The target was a META domain-containing protein from Kribbella.

Target sequence: MTLVYGPLIGGEGSPLGKTYLSVAVTEDDVERELVPGTRIRVEIRKDGVLIARAGCNELSGGIMLDDGVLRFERAIQTQMGCGPEFEAQDDWLMRLLLDEPEWSVEGDTLTLIDGGTTIVLLDRRFAEPDLPLDGTTWTIESVVRGGLFQHYFGVGPATLTLDGTEASGSTGSSPFIATVTRDNDTLTFTDLTVAPGHPTALEEAVLESLRTPLTYTIESNHLKLRGPTRTAGLNLKAPRPEGTPYPSF

Starting nanobody, numbered sequentially rather than by an antibody scheme: QVQLVESGGGMVQPGGSLRLSCAASGFFVDYNDVSWVRRAPGKGPEWVSTIWAEDGEKSYAESVEGRFTISRDNAKNTLYLQMNSLKPEDTALYYCAKDRSDFYDPGFEYWGQGTQVTVSS

Here is the predicted structure of the unmutated complex.
């Protein structure tokens, strides 16, 4: 795999280490409508692996970005059955990427051009900005225990809200409060106080997660909390301002 | 089509070693977070180890750290688990698994049929 030149290592003008969401697709200067509810997502890792979705399947491969041309090599696509419109859109994107499109980055915008087709993509952080960690009421959607994902369910919604050094929420059946301290992106919860009740095993798992240091990551309205091994923690979500189309994120 | 095929299981005495293999198709093991998970008789699944695509780092469950080693061979598109100093509590059906690349819906998306490891005297 050929590394992309890094005169802009960690800097402006490089697509490496960034995720992009489509904002416009044109063919011969005419808008091409994507399958309703879909959006092209392109992640370009710093190690030169491109990962993309256009509605159903995941496309991935190595890239080289020499001379304004994107070369997509050692490429592969998953093969989930999602229906012919979604599959056709996946195939279309794969063929575009394999056809050595021109690429350019200007500010926060990545543009891919293949013949008469242009895909304009915006850095995800601008296209769908992260919600603030503080002040957002996060709903727990799943617990990660021993590297395994388990959907949360309970008598009521499980939530977490941070406000400076204060944390509050509910396990679903039991309200709680705690003191939260921060060291970079690591949160530590102390003085965790839980209202009396009869928590389920899953509700106890939520509380046990909070008793360990947790590194947080936010992407749009999704929050991940993970312990030191990255295999324990919580996945949380907050509502969007309005009903948005299905994310292809 | 994504497929994961585990092999290399068997019976071994305590203190013995085994090497498990997982042949992957439909994705590349170096492009993805890939893991070993086990299920002991009468118990739920238990995570064992992960090699992370982002930085190539390796993580292990506390119960196996120091005894098990995860690795991959990108040319063969194969994930491995070297298991040393095996104990009876390591008896389980071992699966390899591919994590979802989607930040919004994390969790294991694909896994195989598993390979049995039995540690007994």
């Amino acid at each position: 795999m050929t590394l992309v030149y890094g005169p802009l290592i960690g800097g402006e003008g490089s697509p490496l280490g960034k995720t992009y969401l489509s904002v416009a697709v044109t063919e011969d200067d005419v808008e091409r409508e994507l399958v309703p509810g879909t959006r092209i997502r392109v992640e370009i890792r710093k190690d030169g692996v491109l990962i993309a979705r256009a509605g159903c399947n995941e496309l991935s491969g190595g890239i080289m970005l020499d001379d304004g041309v994107l070369r997509f090599e050692r490429a592969i696509q998953t093969q989930m059955g999602c229906g012919p419109e979604f599959e056709a859109q996946d195939d279309w994107l794969m063929r575009l990427l394999l056809d050595e499109p021109e690429w350019s980055v200007e500010g926060d915008t990545l543009t891919l051009i293949d013949g008469g087709t242009t895909i304009v993509l915006l850095d995800r952080r601008f296209a769908e900005p992260d919600l603030p960690l503080d002040g957002t009421t996060w709903t727990i959607e799943s617990v990660v225990r021993g590297g395994l994902f388990q959907h949360y369910f309970g008598v009521g919604p499980a939530t977490l809200t941070l406000d400076g050094t204060e944390a509050s929420g509910s396990t679903g059946s039991s309200p709680f409060i705690a003191t939260v301290t921060r060291d970079n992106d690591t949160l530590t919860f102390t003085d965790l106080t839980v209202a009396p009740g009869h928590p389920t095993a899953l509700e106890e798992a939520v509380l046990e997660s909070l008793r360990t240091p947790l590194t947080y990551t936010i992407e749009s309205n999704h929050l991940k909390l993970r312990g030191p091994t990255r295999t324990a923690g919580l996945n949380l979500k907050a509502p969007r301002p309005e009903g948005t189309p299905y994310p292809s994120f | 089509q994504v497929q994961l095929v585990e092999s290399g299981g068997g019976m071994v005495q305590p203190g013995g070693s085994l090497r498990l293999s997982c042949a992957a198709s439909g994705f590349f093991v170096d492009y993805n977070d890939v893991s070993w998970v086990r299920r002991a008789p009468g118990k739920g699944p238990e995570w064992v180890s992960t090699i992370w695509a982002e930085d190539g780092e390796k993580s292990y469950a506390e119960s196996v750290e120091g005894r098990f080693t995860i690795s991959r061979d990108n040319a063969k598109n194969t994930l491995y688990l070297q298991m040393n100093s095996l104990k009876p509590e390591d008896t389980a059906l071992y699966y390899c698994a591919k994590d979802r690349s989607d930040f919004y819906d994390p969790g294991f998306e694909y896994w195989g049929q598993g390979t049995q490891v039995t540690v007994s005297s």

Every structure and outcome here reflects a computed prediction of the interface, not a laboratory measurement.

The first round put serine in place of Tyr31 in the binder's CDR1 and threonine in place of Ser101 in CDR3. Computed binding went down sharply. Tyr31 had rested against the target's Val49, Ser60, Gly61 and Arg74 and hydrogen-bonded to Arg45, Gly62 and Arg74, while Ser101 had hydrogen-bonded to target Glu58. The variant could not be placed reliably on the target. Losing the large ring was a plausible cause, though the two mutations were not separated.

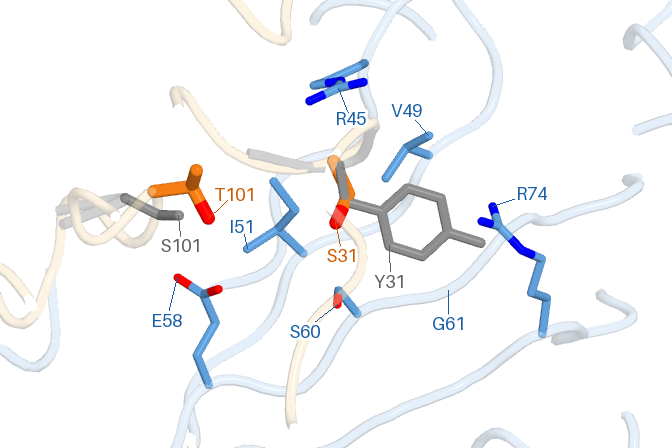
Serine in place of Tyr31 and threonine in place of Ser101, laid onto the earlier pose, with old side chains gray, new ones orange, and target residues including Val49, Glu58 and Arg74 blue. Dashes in these pictures mark polar contacts in a single prediction; the text counts only contacts that most of the models share.

With alanine in place of Gly26 in CDR1 and arginine in place of Glu54 in CDR2, computed binding held about level. Like the glycine, the alanine only brushed target Ile76, Gln77 and Thr78. Glu54 had grazed target Arg230, whereas the arginine formed a salt bridge with target Glu43 and lay against target Arg45. Repulsion from that neighboring positive charge may have offset the new attraction. Neither mutation was kept.

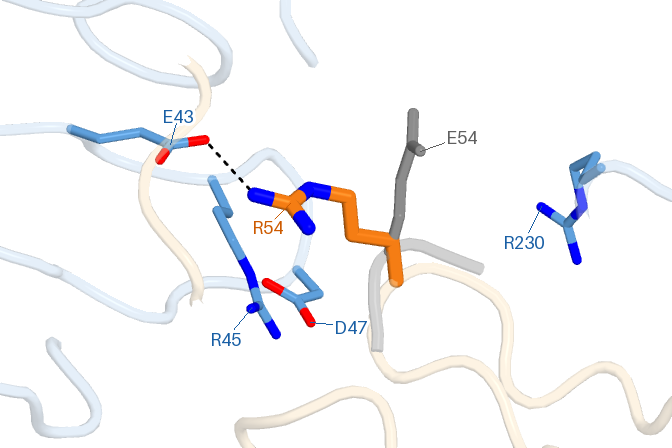
Arginine in place of Glu54, with target Glu43, Arg45, Asp47 and Arg230.

Next came valine in place of Phe28 in CDR1 and lysine in place of Thr50 in CDR2, and computed binding fell steeply. Phe28 had packed against target Arg74 and Ile76, and Thr50 had just reached target Thr231. No dependable arrangement of the complex emerged. Valine may have been too short to replace the ring, or the long, charged lysine may have fitted poorly.

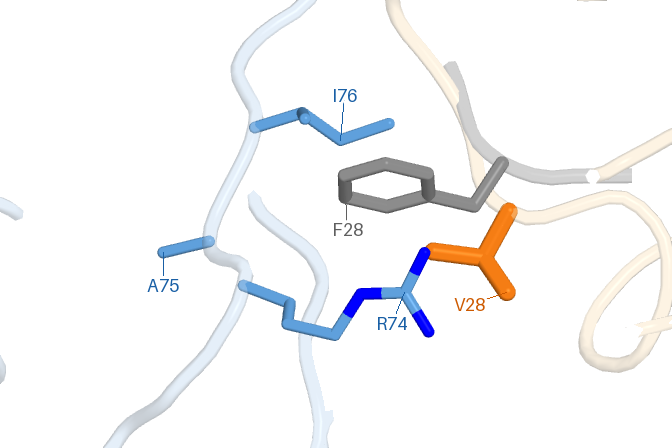
Valine in place of Phe28, with target Arg74, Ala75 and Ile76.

Two CDR3 mutations, asparagine in place of Ser101 and aspartate in place of Glu109, sent computed binding up. Asn101 kept the hydrogen bond to target Glu58, added packing against target Ile51 and Glu58, and made a backbone hydrogen bond to target Arg53. Position 109 gave up its faint contact with target Arg53 and Met80, while framework Trp47 gained contact with target Leu148. The larger amide probably filled its site better than serine, although either mutation could have contributed. Both entered the working design.

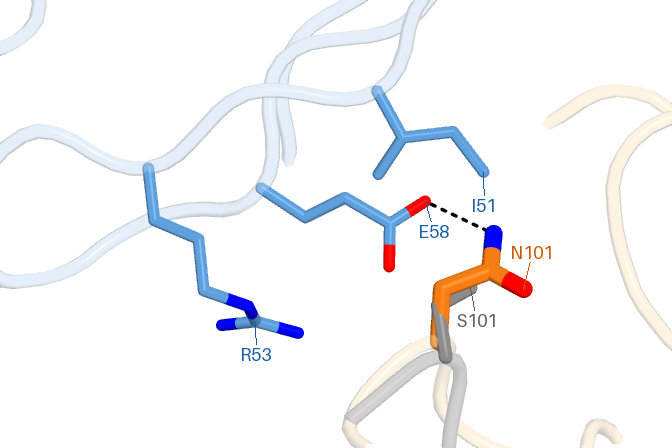
Asparagine in place of Ser101, with target Ile51, Arg53 and Glu58.

The following round tried isoleucine in place of Phe28 and aspartate in place of Asn101. Computed binding dropped far below that of the working design, and the binder's placement became uncertain. Aspartate would have set a negative charge beside target Glu58, the neutral amide's former partner, and branched isoleucine lacked the flat face that had covered target Arg74 and Ile76. Either could have explained the drop.

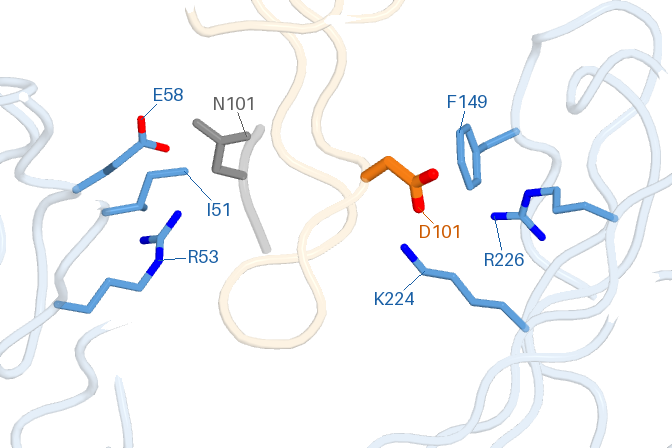
Aspartate in place of Asn101, laid onto the earlier pose, with target residues including Ile51, Arg53 and Glu58.

Aspartate in place of Phe28, paired with glutamine in place of Tyr104 in CDR3, drove computed binding down by a wide margin. Asp28 traded the ring's packing for a salt bridge with target Arg74. Gln104 still touched target His222 but lost the tyrosine's packing on target Glu219 and its hydrogen bond to target Glu128. The binder's Tyr31 also lost its bond to the target's Arg74 backbone. A new charge pair apparently could not make up for removing both aromatic rings.

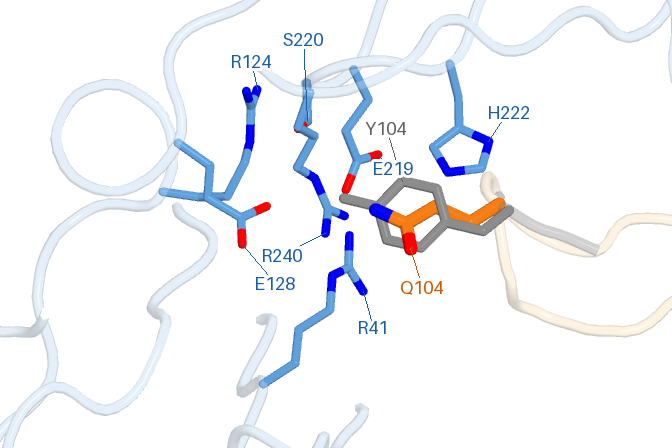
Glutamine in place of Tyr104, with target residues including Glu128, Glu219 and His222.

A single CDR1 mutation, glutamate in place of Asp30, brought computed binding down. Asp30 had formed a salt bridge with target Arg74, but the glutamate found no lasting partner. Next door, Tyr31 lost contact with target Ser60 and its bond to the Arg74 backbone, and a salt bridge between binder Glu57 and target Arg230 disappeared. Since the charge was unchanged, the extra methylene probably spoiled the geometry.

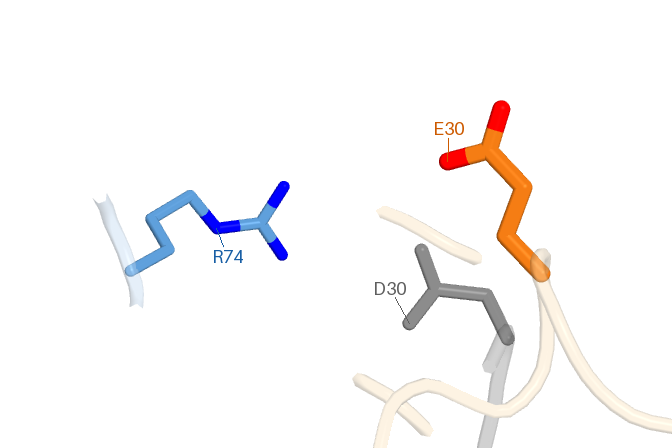
Glutamate in place of Asp30, with target Arg74.

When leucine was tried alone in place of Phe28, computed binding went down. Leucine still packed against target Arg74 and Ile76. Binder Tyr31 shifted a hydrogen bond from the backbone of that arginine to its side chain, and binder Glu57 again lost its salt bridge. The result suggested that hydrophobicity was not enough at position 28, perhaps because a flat ring lies better along an arginine.

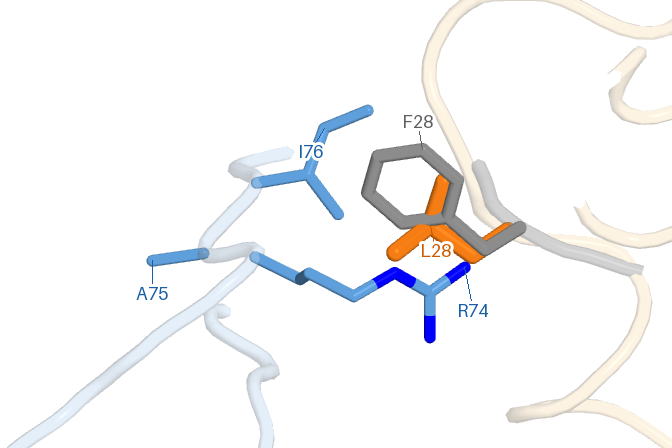
Leucine in place of Phe28, with target Arg74, Ala75 and Ile76.

Tyrosine in place of Phe28 together with phenylalanine in place of Tyr31 left computed binding essentially unchanged. Both rings kept their packing partners. Without a hydroxyl, Phe31 lost the hydrogen bonds to the backbone of target Gly62 and Arg74, though its own backbone still bonded to target Arg45. The rings seemed to matter more than the hydroxyl. The working design stayed as it was.

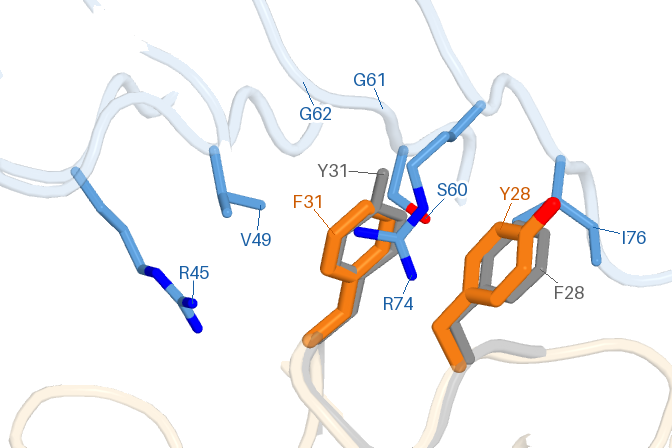
Phenylalanine in place of Tyr31 and tyrosine in place of Phe28, with target residues including Val49, Gly62, Arg74 and Ile76.

Another round put leucine in place of both Tyr31 and the CDR3 residue Tyr110. Computed binding declined. Leu31 still lay against target Val49, Ser60 and Gly61, but it lost the packing on target Arg74 and the hydrogen bonds the tyrosine had made. Leu110 lost only a glancing contact with target Met80, so position 31 looked the likelier cause.

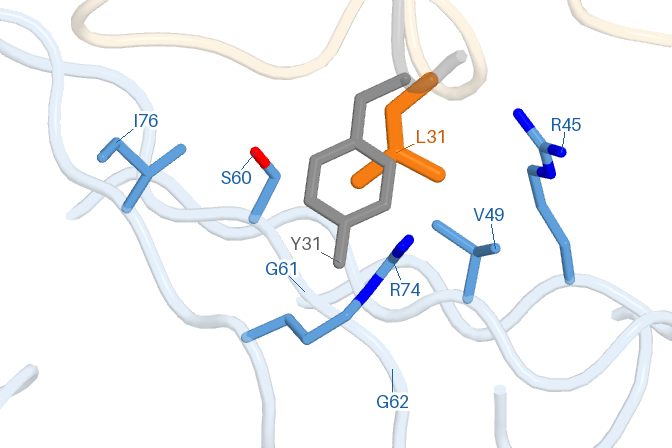
Leucine in place of Tyr31, with target residues including Val49, Ser60, Gly61 and Arg74.

With glutamate in place of Tyr31 and histidine in place of Ser59 in CDR2, computed binding went down heavily. The prediction gave no trustworthy pose, so only the old contacts offered clues. Glutamate would have put a charge where the ring had covered target Val49 and Gly61, and the bulkier histidine may have disrupted the serine's hydrogen bond to the backbone of target Thr229.

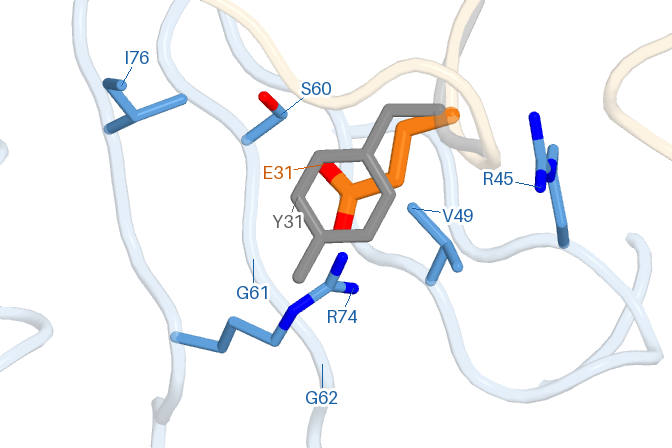
Glutamate in place of Tyr31, laid onto the earlier pose, with target residues including Arg45, Val49 and Arg74.

Threonine in place of Tyr31, with no other mutation, lowered computed binding. The short side chain touched target Met1 and Val49 but no longer packed on Ser60, Gly61 or Arg74, and the tyrosine's hydrogen bonds were gone. A new salt bridge between binder Lys98 and target Glu58 evidently did not compensate. This round isolated position 31 and supported the case for a large ring there.

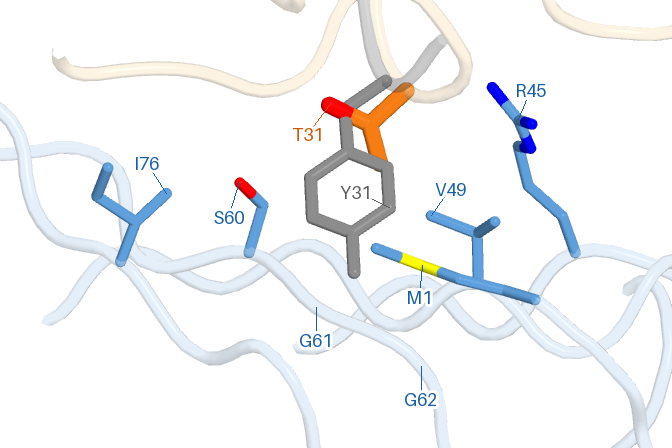
Threonine in place of Tyr31, with target residues including Met1, Val49, Ser60 and Gly61.

Phenylalanine in place of Tyr31 returned, now with asparagine in place of Asp102 in CDR3, and computed binding stayed about the same. Phe31 again preserved the ring's packing without the hydroxyl's bonds. Asn102 settled against target Arg53, which the aspartate had only skimmed, while framework Val37 and Trp47 lost contact with target Leu148. The hydroxyl again appeared dispensable, but neither mutation was carried forward.

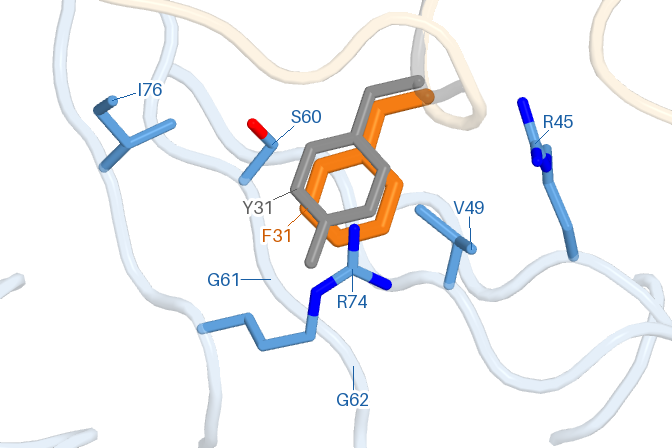
Phenylalanine in place of Tyr31, with target residues including Val49, Gly61, Gly62 and Arg74.

Glutamate in place of Asp99 in CDR3 raised computed binding. The aspartate had lightly touched target Phe149, the glutamate made no persistent target contact, and binder Glu57 lost its salt bridge with target Arg230. These contacts did not explain the gain, although they suggested that the Glu57 bridge was not essential. Glu99 joined the working design.

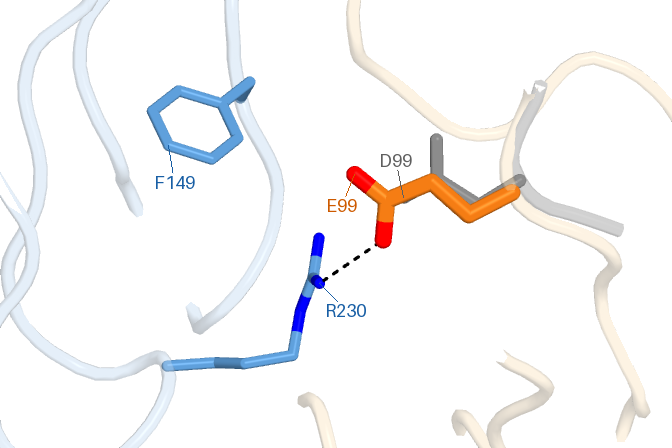
Glutamate in place of Asp99, with target Phe149 and Arg230.

CDR1 then received leucine in place of Gly26 and asparagine in place of Asp33. Computed binding went up. Where glycine had scarcely reached target Ile76 and Gln77, leucine packed against target Gln79, while position 33 had no stable target contact before or after. Elsewhere, binder Lys98 paired with target Glu58, and binder Phe108 met target Phe149. Against that, binder Asp109 came near the like charge of Glu58, and binder Asp30 and Asn101 lost backbone hydrogen bonds to target Arg45 and Arg53, respectively. Added packing at 26 or an indirect effect of removing the charge at 33 could have been responsible, and both mutations were kept.

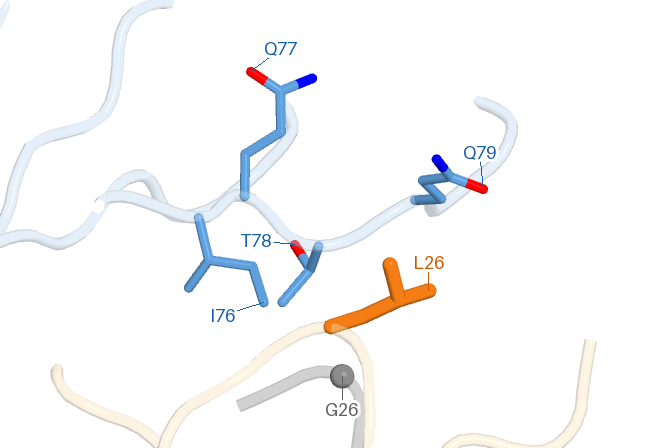
Leucine in place of Gly26, with target Ile76, Gln77, Thr78 and Gln79.

Glutamine in place of Leu26 made no appreciable difference to computed binding. It packed against target Thr78 as well as Gln79 and hydrogen-bonded to the Gln79 backbone. Meanwhile, binder Ser59 lost its bond to target Thr229, and binder Asn101 lost a backbone bond to target Glu58. The gains and losses may have balanced, and leucine stayed.

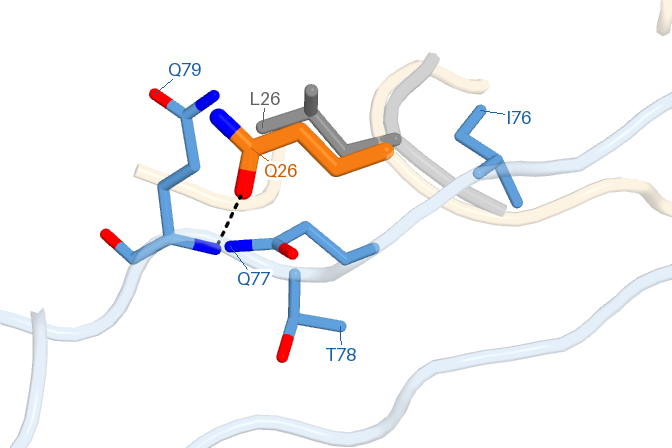
Glutamine in place of Leu26, with target Ile76, Gln77, Thr78 and Gln79.

The best design overall carried leucine in place of Gly26, asparagine in place of Asp33, glutamate in place of Asp99, asparagine in place of Ser101 and aspartate in place of Glu109. Its computed binding stood far above that of the start, and its interface was predicted with confidence.

Final sequence: QVQLVESGGGMVQPGGSLRLSCAASLFFVDYNNVSWVRRAPGKGPEWVSTIWAEDGEKSYAESVEGRFTISRDNAKNTLYLQMNSLKPEDTALYYCAKERNDFYDPGFDYWGQGTQVTVSS

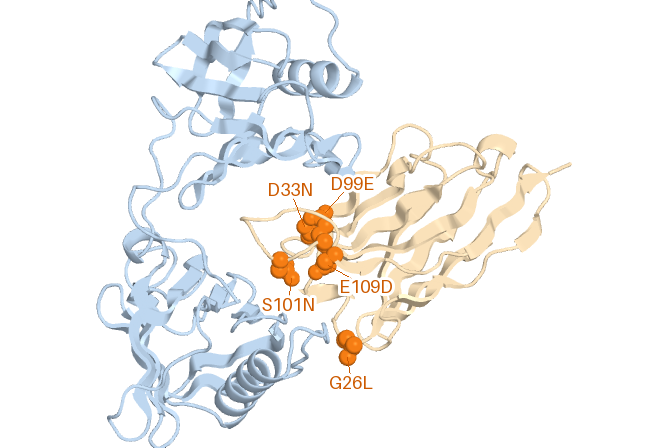
The whole final complex, with the target pale blue, the binder pale orange and side chains that differ from the start as orange spheres.

Against this target, the predictions favored a CDR1 with aromatic rings at 28 and 31, the first over target Arg74 and Ile76 and the second over target Val49, Ser60 and Gly61. Phenylalanine and tyrosine both appeared acceptable. Between them, aspartate suited position 30 better than glutamate as a partner for Arg74. Leucine and glutamine served about equally at 26, beside target Gln79, in designs that also carried Asn33. In CDR3, the predictions favored a neutral amide at 101 against target Ile51 and Glu58, introduced together with Asp109, and glutamate at 99, which lay against target Phe149 in the final model.

The rest of the modelled interface depended largely on positions never varied alone. Binder Phe103, Tyr104 and Pro106 covered the region around target Glu219, His222 and Lys224. Binder Val37, Pro45, Trp47 and Phe108 offered a hydrophobic surface to target Leu148, binder Trp52 and Asp55 held target Arg230, and binder Lys98 paired with target Glu58. The predictions disfavored every variant with a nonaromatic residue at 28 or 31, even when it gained a salt bridge. Less certainly, because each came with the loss of one of those rings, they also argued against lysine at 50, histidine at 59, aspartate or threonine at 101, glutamine at 104 and leucine at 110.